Engineer: A tyrosine in a loop beside the catalytic Cys-Gly-Pro-Cys motif marks our site on a protein-disulfide isomerase from Marinifilaceae. The binder is an antibody Fv.

The target is: MKKIFITLLAIIATTTLFAQDDYQGSLLKNGDQIPNFSVLTLDGNEFVISDLKGKVVLINFFATWCGPCMKELPEVESQLWPKFKNENFAMISIGREHTKEQLLEFNKKKGFTFPIAPDSKREVYAKFASQYIPRNFIVDKTGKIIWQGVGFNQKELDHMMKVIQENL

The starting binder is: VH: EVQLVESGGVLVKPGGSLKLSCAASGFIFKVDVLSWVRQTPEKRLEWVATIYGRGDKTYYTDDVKGRFTVSRDNARNNLFLQMSHLRSEDTGIYYCSRDHTDGPKSFWGRGTTLTVSS VL: DIQMTQSPTSLSVSVGETVTITCRISENAEHFLAWYQQKEGKSPQLLVYAVDYLADGVPSRFSGSGSGTQYSLKINSLQSEDFGNYYCQHTLVGTLTFGGGTKVEIK

Here is the predicted structure of the unmutated complex.
Amino acid sequence: MKKIFITLLAIIATTTLFAQDDYQGSLLKNGDQIPNFSVLTLDGNEFVISDLKGKVVLINFFATWCGPCMKELPEVESQLWPKFKNENFAMISIGREHTKEQLLEFNKKKGFTFPIAPDSKREVYAKFASQYIPRNFIVDKTGKIIWQGVGFNQKELDHMMKVIQENL
Amino acid sequence: EVQLVESGGVLVKPGGSLKLSCAASGFIFKVDVLSWVRQTPEKRLEWVATIYGRGDKTYYTDDVKGRFTVSRDNARNNLFLQMSHLRSEDTGIYYCSRDHTDGPKSFWGRGTTLTVSS
Amino acid sequence: DIQMTQSPTSLSVSVGETVTITCRISENAEHFLAWYQQKEGKSPQLLVYAVDYLADGVPSRFSGSGSGTQYSLKINSLQSEDFGNYYCQHTLVGTLTFGGGTKVEIK
Repeated sequence: MKKIFITLLAIIATTTLFAQDDYQGSLLKNGDQIPNFSVLTLDGNEFVISDLKGKVVLINFFATWCGPCMKELPEVESQLWPKFKNENFAMISIGREHTKEQLLEFNKKKGFTFPIAPDSKREVYAKFASQYIPRNFIVDKTGKIIWQGVGFNQKELDHMMKVIQENL
Repeated sequence: EVQLVESGGVLVKPGGSLKLSCAASGFIFKVDVLSWVRQTPEKRLEWVATIYGRGDKTYYTDDVKGRFTVSRDNARNNLFLQMSHLRSEDTGIYYCSRDHTDGPKSFWGRGTTLTVSS
Repeated sequence: DIQMTQSPTSLSVSVGETVTITCRISENAEHFLAWYQQKEGKSPQLLVYAVDYLADGVPSRFSGSGSGTQYSLKINSLQSEDFGNYYCQHTLVGTLTFGGGTKVEIK
């Protein structure tokens, strides 16, 4: 009689047990459908996320008192926005806990050309995360989150631009 | 103006129970992530617990799991730490704090002192 | 579990000296490292957040640096008001870890 080799078990199922916690304060996972929201840009245009299926979308959360955000946004203006603004791409930078008036004053000085919108009561941010900025989400043409990150450095910006480019 | 005021720290015997409170003002309390941090007599800072704005997510350091419960009352802007089965190692100054890692300010209360002793 | 080792445990220094405090962490801290100052009888106060950004009101003689598993707080030309305890702090998924502290005291 031959012995049967049944001792090879599926030593597996353990990796899924840890998938439910916040990812650095995020409420969302890569692969999730983007939460529905709309915001009014400083130019008076409505940004409605559900209308942007078919495009790659960058959603950026910032505040004017956030040091890393103030390093990030000039690089978005100089490197990312010019590269993609005329592609099948949209973006929005959302000022967490800022009024329209505060962001108008801020952008009068800064001169950023990408779309900016207020989130004065933190209601939009709260659908995405509980803490930490700058925070970015990249959404593919089907409305699925394909990348997210917290903080800023040039390596992360380069990676974001690569993800956008590869999914246009 | 942001203010956090802890209260309820007293002398308690080992095995006892106690509830600490933190009264908050000057920010959007219901959306903020809040934490309890304690400072031991040896001046070490030890994280105790964290609660998210809706109260739906809580995190605890391992040595307090099953003994401590963090909660919040967003209508009254209060944070709580319910403690049971207190040990001498729980002795310290208990601070409530508002998260700081995405901005240039942190907010800590003045602390309330818990002594766990025979 | 995240392990953080802060050194030195204490320093005895004079006004005008340059001080460096080191924090080693068992995993890459990325952007989630901060430094706190605590003066006698006070609660901790934020000095540095996101590795190298100064908190509001912090003098430019303070600086943070580092990457990966090693981070430093530097105090150039230490002033009399800088004596006290210093702590590094890391955050991960709603949890906090503190270094053991460094006491900076007058020589």

Analyst: That tyrosine is Tyr132. Target residues have no prefix, while H: and L: mark the binder's heavy and light chains, each numbered sequentially. Every structure and outcome here is computed, not measured.

Engineer: H:Thr101 in CDR-H3 packs on Tyr132. Hypothetically, would H:Thr101Tyr make predicted binding worse or better?

Analyst: Neither, so the start remains the current lead. The new ring also rests on Tyr132, and its extra bulk seems to add little.

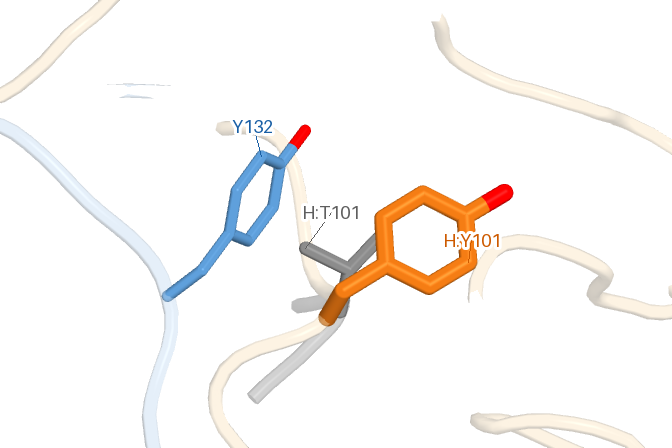
H:Thr101Tyr beside Tyr132, with the old side chain gray, the new one orange and the target blue. Each close-up shows one of several predicted models, with close polar atoms joined by dashes; the text goes by what most predictions agree on, which may be fewer bonds.

Engineer: H:Ile28 in CDR-H1 touches Glu97. H:Asp102 pairs with Arg96 and hydrogen-bonds to the Tyr132 and Ile133 backbone, while framework L:Tyr49 bonds to the Gly67 backbone. Does H:Ile28Thr + H:Asp102Thr + L:Tyr49Arg improve predicted binding?

Analyst: No, it makes it far worse, and no reliable pose emerges. Lost polar contacts may contribute, but the replacements cannot be judged separately.

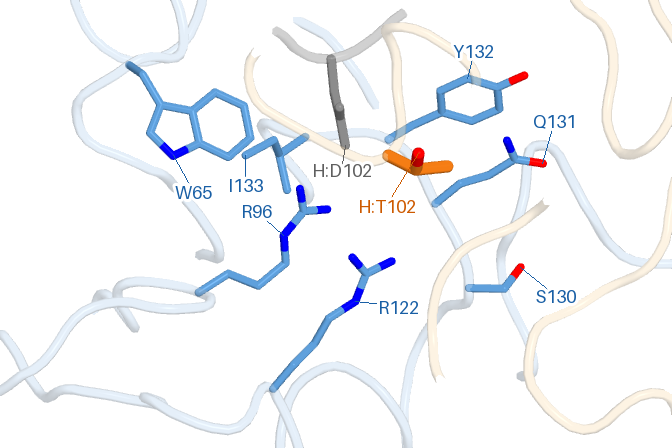
H:Asp102Thr overlaid on the earlier pose, near Arg96, Tyr132 and Ile133.

Engineer: H:Tyr52 in CDR-H2 lies against Ser130, and L:Tyr53 in CDR-L2 covers Gly67, Pro68 and Lys71. Is H:Tyr52Phe + L:Tyr53Met predicted to be enhancing, neutral or detrimental?

Analyst: Strongly detrimental, with the binder's placement now uncertain. Flexible methionine may cover that helix less well than a ring, though the lost heavy-chain hydroxyl could also matter.

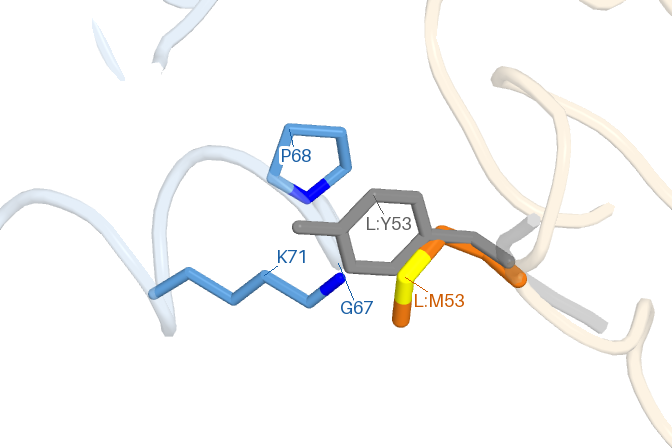
L:Tyr53Met beside Gly67, Pro68 and Lys71.

Engineer: H:Val33 packs on Ser130 and Gln131, H:Tyr59 grazes Asp22, and L:Tyr49 bonds to Gly67. Would H:Val33Thr + H:Tyr59Gly + L:Tyr49Leu weaken or strengthen modelled binding?

Analyst: Weaken it greatly, leaving no trustworthy pose. Leucine cannot make the tyrosine's hydrogen bond, and glycine removes a whole side chain, so there are several suspects.

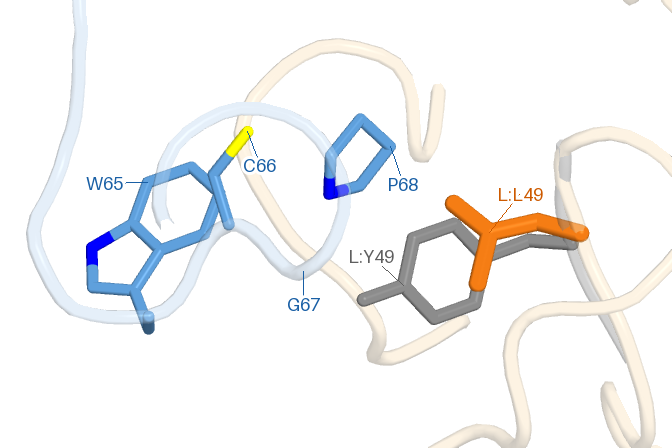
L:Tyr49Leu overlaid on the earlier pose, near Trp65, Cys66, Gly67 and Pro68.

Engineer: L:Tyr53 covers Gly67, Pro68 and Lys71, and L:Val93 in CDR-L3 touches Asp22. Does L:Tyr53Phe + L:Val93Gly improve predicted binding?

Analyst: Yes, and it becomes the current lead. Phenylalanine keeps the same packing, so the hydroxyl looks dispensable. Glycine only brushes Asp22 and Gln24, while H:Tyr59 gains a hydrogen bond to Asp22. Removing valine may let that loop settle closer.

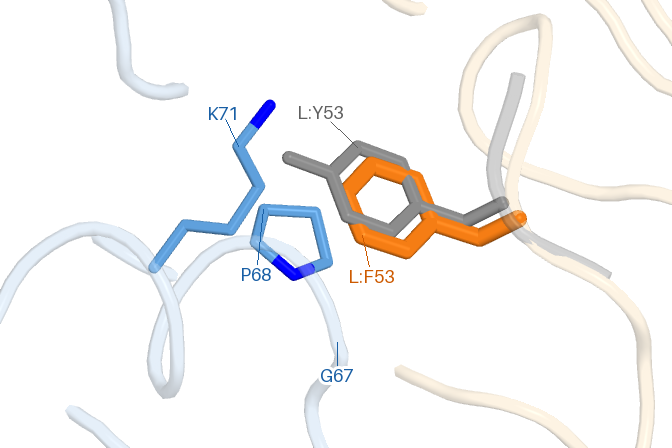
L:Tyr53Phe against Gly67, Pro68 and Lys71.

Engineer: H:Tyr52 contacts Ser130, L:Glu30 in CDR-L1 skims Tyr23, and L:Phe53 sits on the Gly67 helix. How would you classify the predicted effect of H:Tyr52Arg + L:Glu30Leu + L:Phe53Tyr?

Analyst: Strongly detrimental, without a dependable pose. L:Tyr53 docks in the starting design, so suspicion falls more on the other replacements, particularly a long, charged arginine in place of a packed ring.

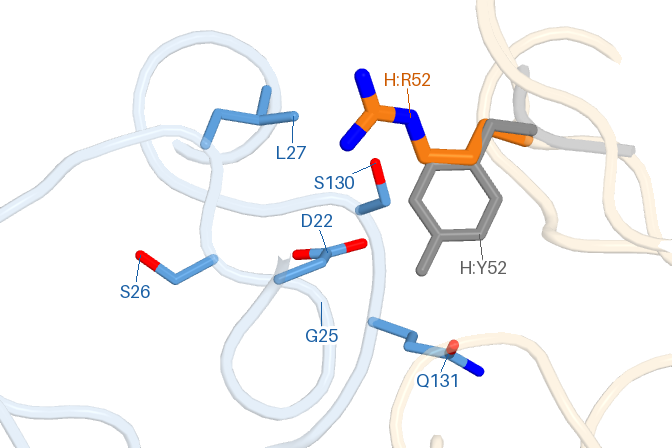
H:Tyr52Arg overlaid on the earlier pose, near Asp22, Gly25 and Ser130.

Engineer: H:His100 in CDR-H3 has no lasting target contact. Would H:His100Glu make predicted binding worse or better?

Analyst: Neither, and the current lead stays. Glutamate finds no steady partner either, which probably explains the tolerance.

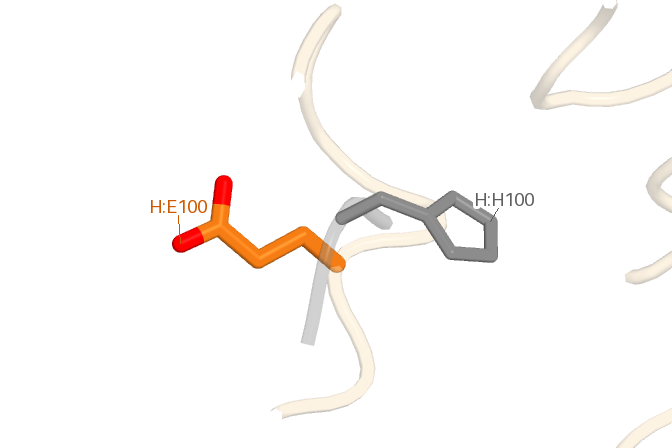
H:His100Glu, with no target residue close enough to draw.

Engineer: H:Asp32 pairs with Arg122 but sits near the like-charged Glu97. L:Phe53 covers the helix, and L:Thr91 packs on Tyr132 and makes a backbone hydrogen bond to Gln24. Does H:Asp32Val + L:Phe53Gln + L:Thr91Gly improve modelled binding?

Analyst: No, it becomes far worse, and the docking is unresolved. A charge, a ring and a small packing group disappear together, and any of them could matter.

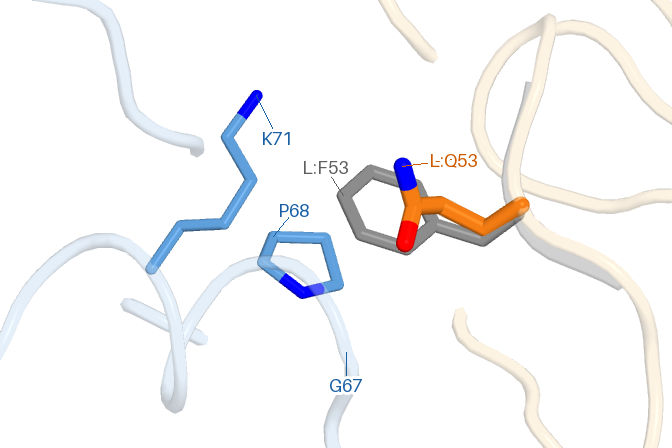
L:Phe53Gln overlaid on the earlier pose, near Gly67, Pro68 and Lys71.

Engineer: L:Phe32 in CDR-L1 packs on Gln24, Tyr132 and Val150. Is L:Phe32Asp predicted to be enhancing, neutral or detrimental?

Analyst: Strongly detrimental. This replacement alone removes any convincing pose. Aspartate probably leaves a gap and puts a charge against a largely nonpolar patch.

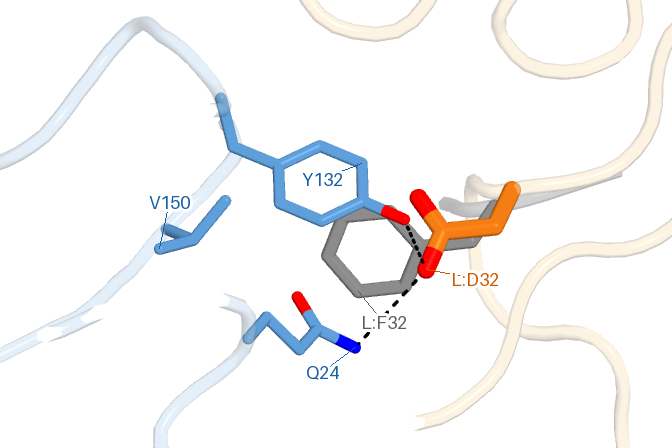
L:Phe32Asp beside Gln24, Tyr132 and Val150.

Engineer: H:Asp32 pairs with Arg122, L:Asp52 in CDR-L2 has no steady partner, and L:Thr91 contacts Gln24 and Tyr132. Would H:Asp32Glu + L:Asp52Glu + L:Thr91Ala make predicted binding worse or better?

Analyst: Better, giving a new current lead. H:Glu32 keeps its salt bridge, and L:Glu52 forms one with Lys71, plausibly because it reaches farther. L:Ala91 loses the Tyr132 packing but retains the backbone bond to Gln24. The new bridge is an attractive explanation, though it is not isolated.

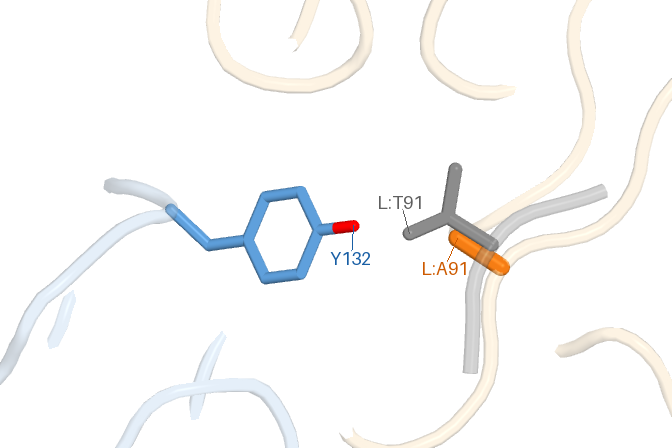
L:Thr91Ala beside Tyr132.

Engineer: L:His31 in CDR-L1 packs on Gly151 and Phe152 and hydrogen-bonds to Glu156. Does L:His31Gln improve predicted binding?

Analyst: Yes, and it joins the current lead. Glutamine stays on Gly151 and now bonds to the Ile133 backbone. Its flexible amide may suit exposed backbone better than a rigid ring does.

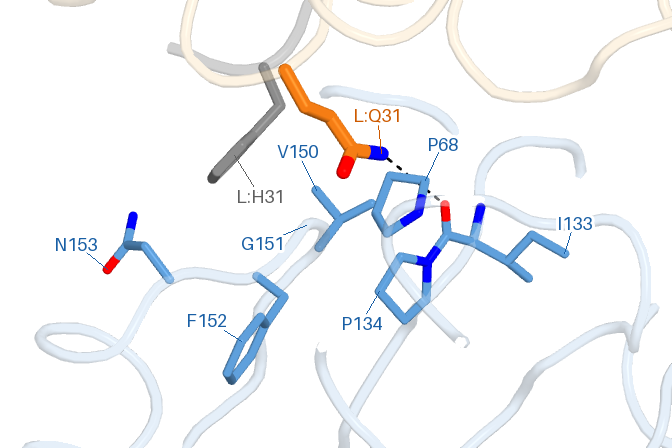
L:His31Gln near Pro68, Ile133, Gly151 and Phe152.

Engineer: H:Gly53 in CDR-H2 has no stable contact, H:Asp102 bonds to the Tyr132 and Ile133 backbone, and L:Leu92 packs on Tyr23. How would you classify the predicted effect of H:Gly53Pro + H:Asp102Leu + L:Leu92Lys?

Analyst: Neutral, so none is kept from this round. Proline meets Ser130, leucine packs on Tyr132, and lysine only brushes Gln24. Nonpolar contact may offset the hydrogen bonds lost at H:102, H:Tyr59 and L:Gln31.

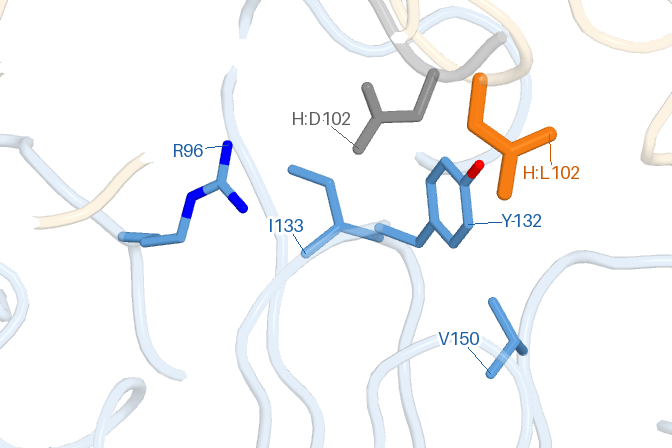
H:Asp102Leu near Arg96, Tyr132, Ile133 and Val150.

Engineer: H:Val31 in CDR-H1 packs on Arg122 and makes a backbone bond to it. With H:Asp102 still on Tyr132 and Ile133, and L:Leu92 on Tyr23, would H:Val31Asn + H:Asp102Leu + L:Leu92Lys weaken or strengthen modelled binding?

Analyst: Strengthen it, and all three enter the current lead. Asparagine keeps the Arg122 contacts and adds a hydrogen bond to Glu97. Leucine again rests on Tyr132 and lysine brushes Gln24, while H:Glu32 loses its salt bridge and L:Gln31 its Ile133 bond. Comparison with the previous round suggests that the amide suits this charged patch, although leaving out the proline could also help.

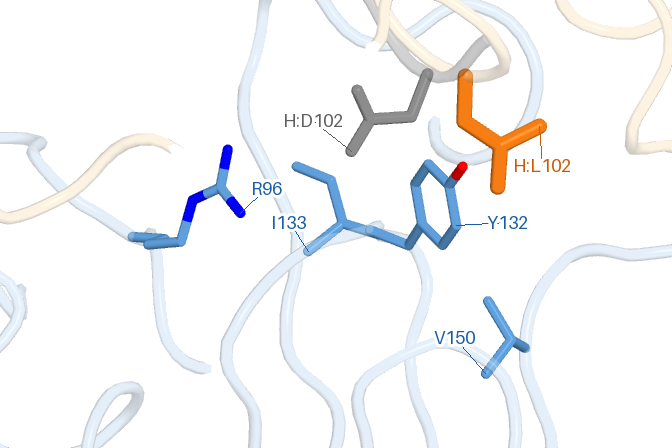
H:Asp102Leu beside Arg96, Tyr132, Ile133 and Val150.

Engineer: L:Gly93 makes a backbone hydrogen bond to Gln24. Does L:Gly93Tyr improve predicted binding?

Analyst: No, it makes it worse. Tyrosine keeps that bond and adds packing on Asp22, so the contacts do not explain the decline. Valine also touches Asp22 in the earlier design, hinting that bulk here is unhelpful.

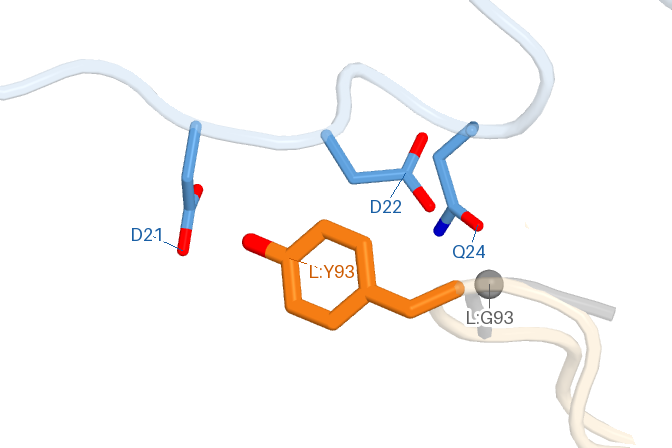
L:Gly93Tyr near Asp21, Asp22 and Gln24.

Engineer: H:Tyr52 now bonds to Asp22 and packs on it, Gly25 and Ser130. H:Gly103 in CDR-H3 grazes Trp65. Is H:Tyr52Phe + H:Gly103Asp predicted to be enhancing, neutral or detrimental?

Analyst: Detrimental. Aspartate gains Trp65 packing and a salt bridge with Arg96, but phenylalanine retains only Ser130. H:Tyr59 also loses its bond to Asp22, and H:Asp99 its bond to Tyr132. The missing hydroxyl may be responsible, or aspartate may reshape CDR-H3.

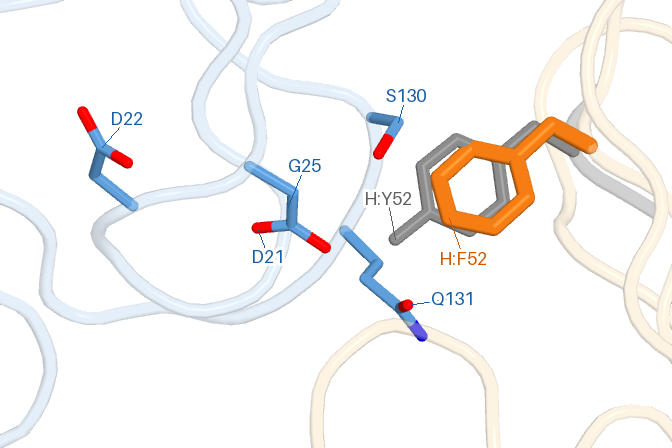
H:Tyr52Phe near Asp22, Gly25 and Ser130.

Engineer: H:Tyr59 bonds to Asp22, H:Leu102 packs on Tyr132, and L:Phe32 contacts Gln24, Tyr132 and Val150. Would H:Tyr59Lys + H:Leu102Met + L:Phe32Tyr make predicted binding worse or better?

Analyst: Worse, so the current lead stands. Methionine stays on Tyr132, and the new tyrosine keeps Tyr132 and Val150 but loses Gln24. Lysine merely skims Asp21, and H:Tyr52 lets go of Asp22 too. A positive charge seems a poor substitute for that tyrosine network, though its share of the loss is uncertain.

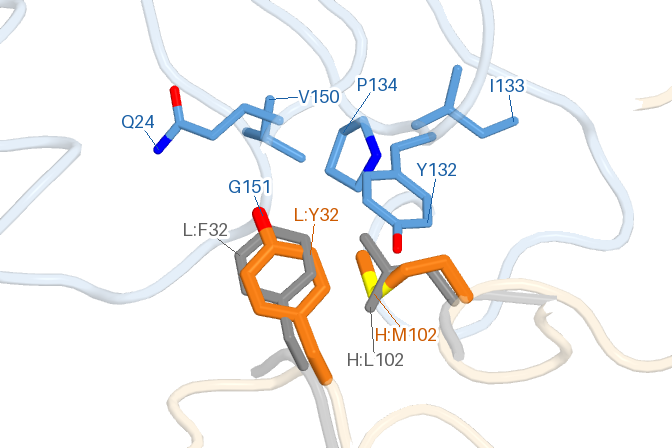
L:Phe32Tyr and H:Leu102Met near Gln24, Tyr132 and Val150.

Engineer: Which design is best overall?

Analyst: The one carrying H:Val31Asn + H:Asp32Glu + H:Asp102Leu + L:His31Gln + L:Asp52Glu + L:Tyr53Phe + L:Thr91Ala + L:Leu92Lys + L:Val93Gly. Its predicted binding is far better than the start's, and its interface is confidently modelled.

Its sequence is: VH: EVQLVESGGVLVKPGGSLKLSCAASGFIFKNEVLSWVRQTPEKRLEWVATIYGRGDKTYYTDDVKGRFTVSRDNARNNLFLQMSHLRSEDTGIYYCSRDHTLGPKSFWGRGTTLTVSS VL: DIQMTQSPTSLSVSVGETVTITCRISENAEQFLAWYQQKEGKSPQLLVYAVEFLADGVPSRFSGSGSGTQYSLKINSLQSEDFGNYYCQHAKGGTLTFGGGTKVEIK

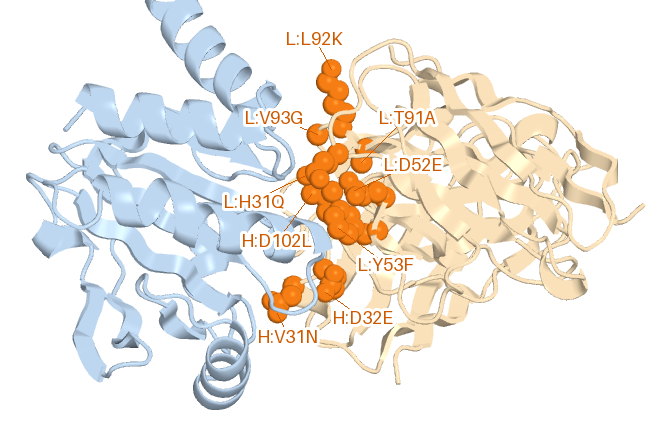
The whole final complex, with the target pale blue, the binder pale orange and the changed side chains as orange spheres.

Engineer: What does this target want from a binder?

Analyst: The predictions favor enclosing Tyr132 with L:Phe32, H:Thr101 and H:Leu102, plus a hydrogen bond from H:Asp99. At the Gly67 helix they favor a ring at L:53, the hydroxyl of L:Tyr49 and a glutamate at L:52 that reaches Lys71. Asp22 suits the tyrosines at H:52 and H:59, and Gln24 suits backbone bonds from small residues at L:91 and L:93. Amides fit the polar edges, with H:Asn31 at Glu97 and L:Gln31 at the target backbone, finally that of Phe152.

The clearest things to avoid are an acid at L:32 and a bulky ring at L:93. Replacing L:Tyr49, H:Tyr52 or H:Tyr59, or removing the ring at L:53, also accompanies weaker predicted binding, though always alongside other replacements.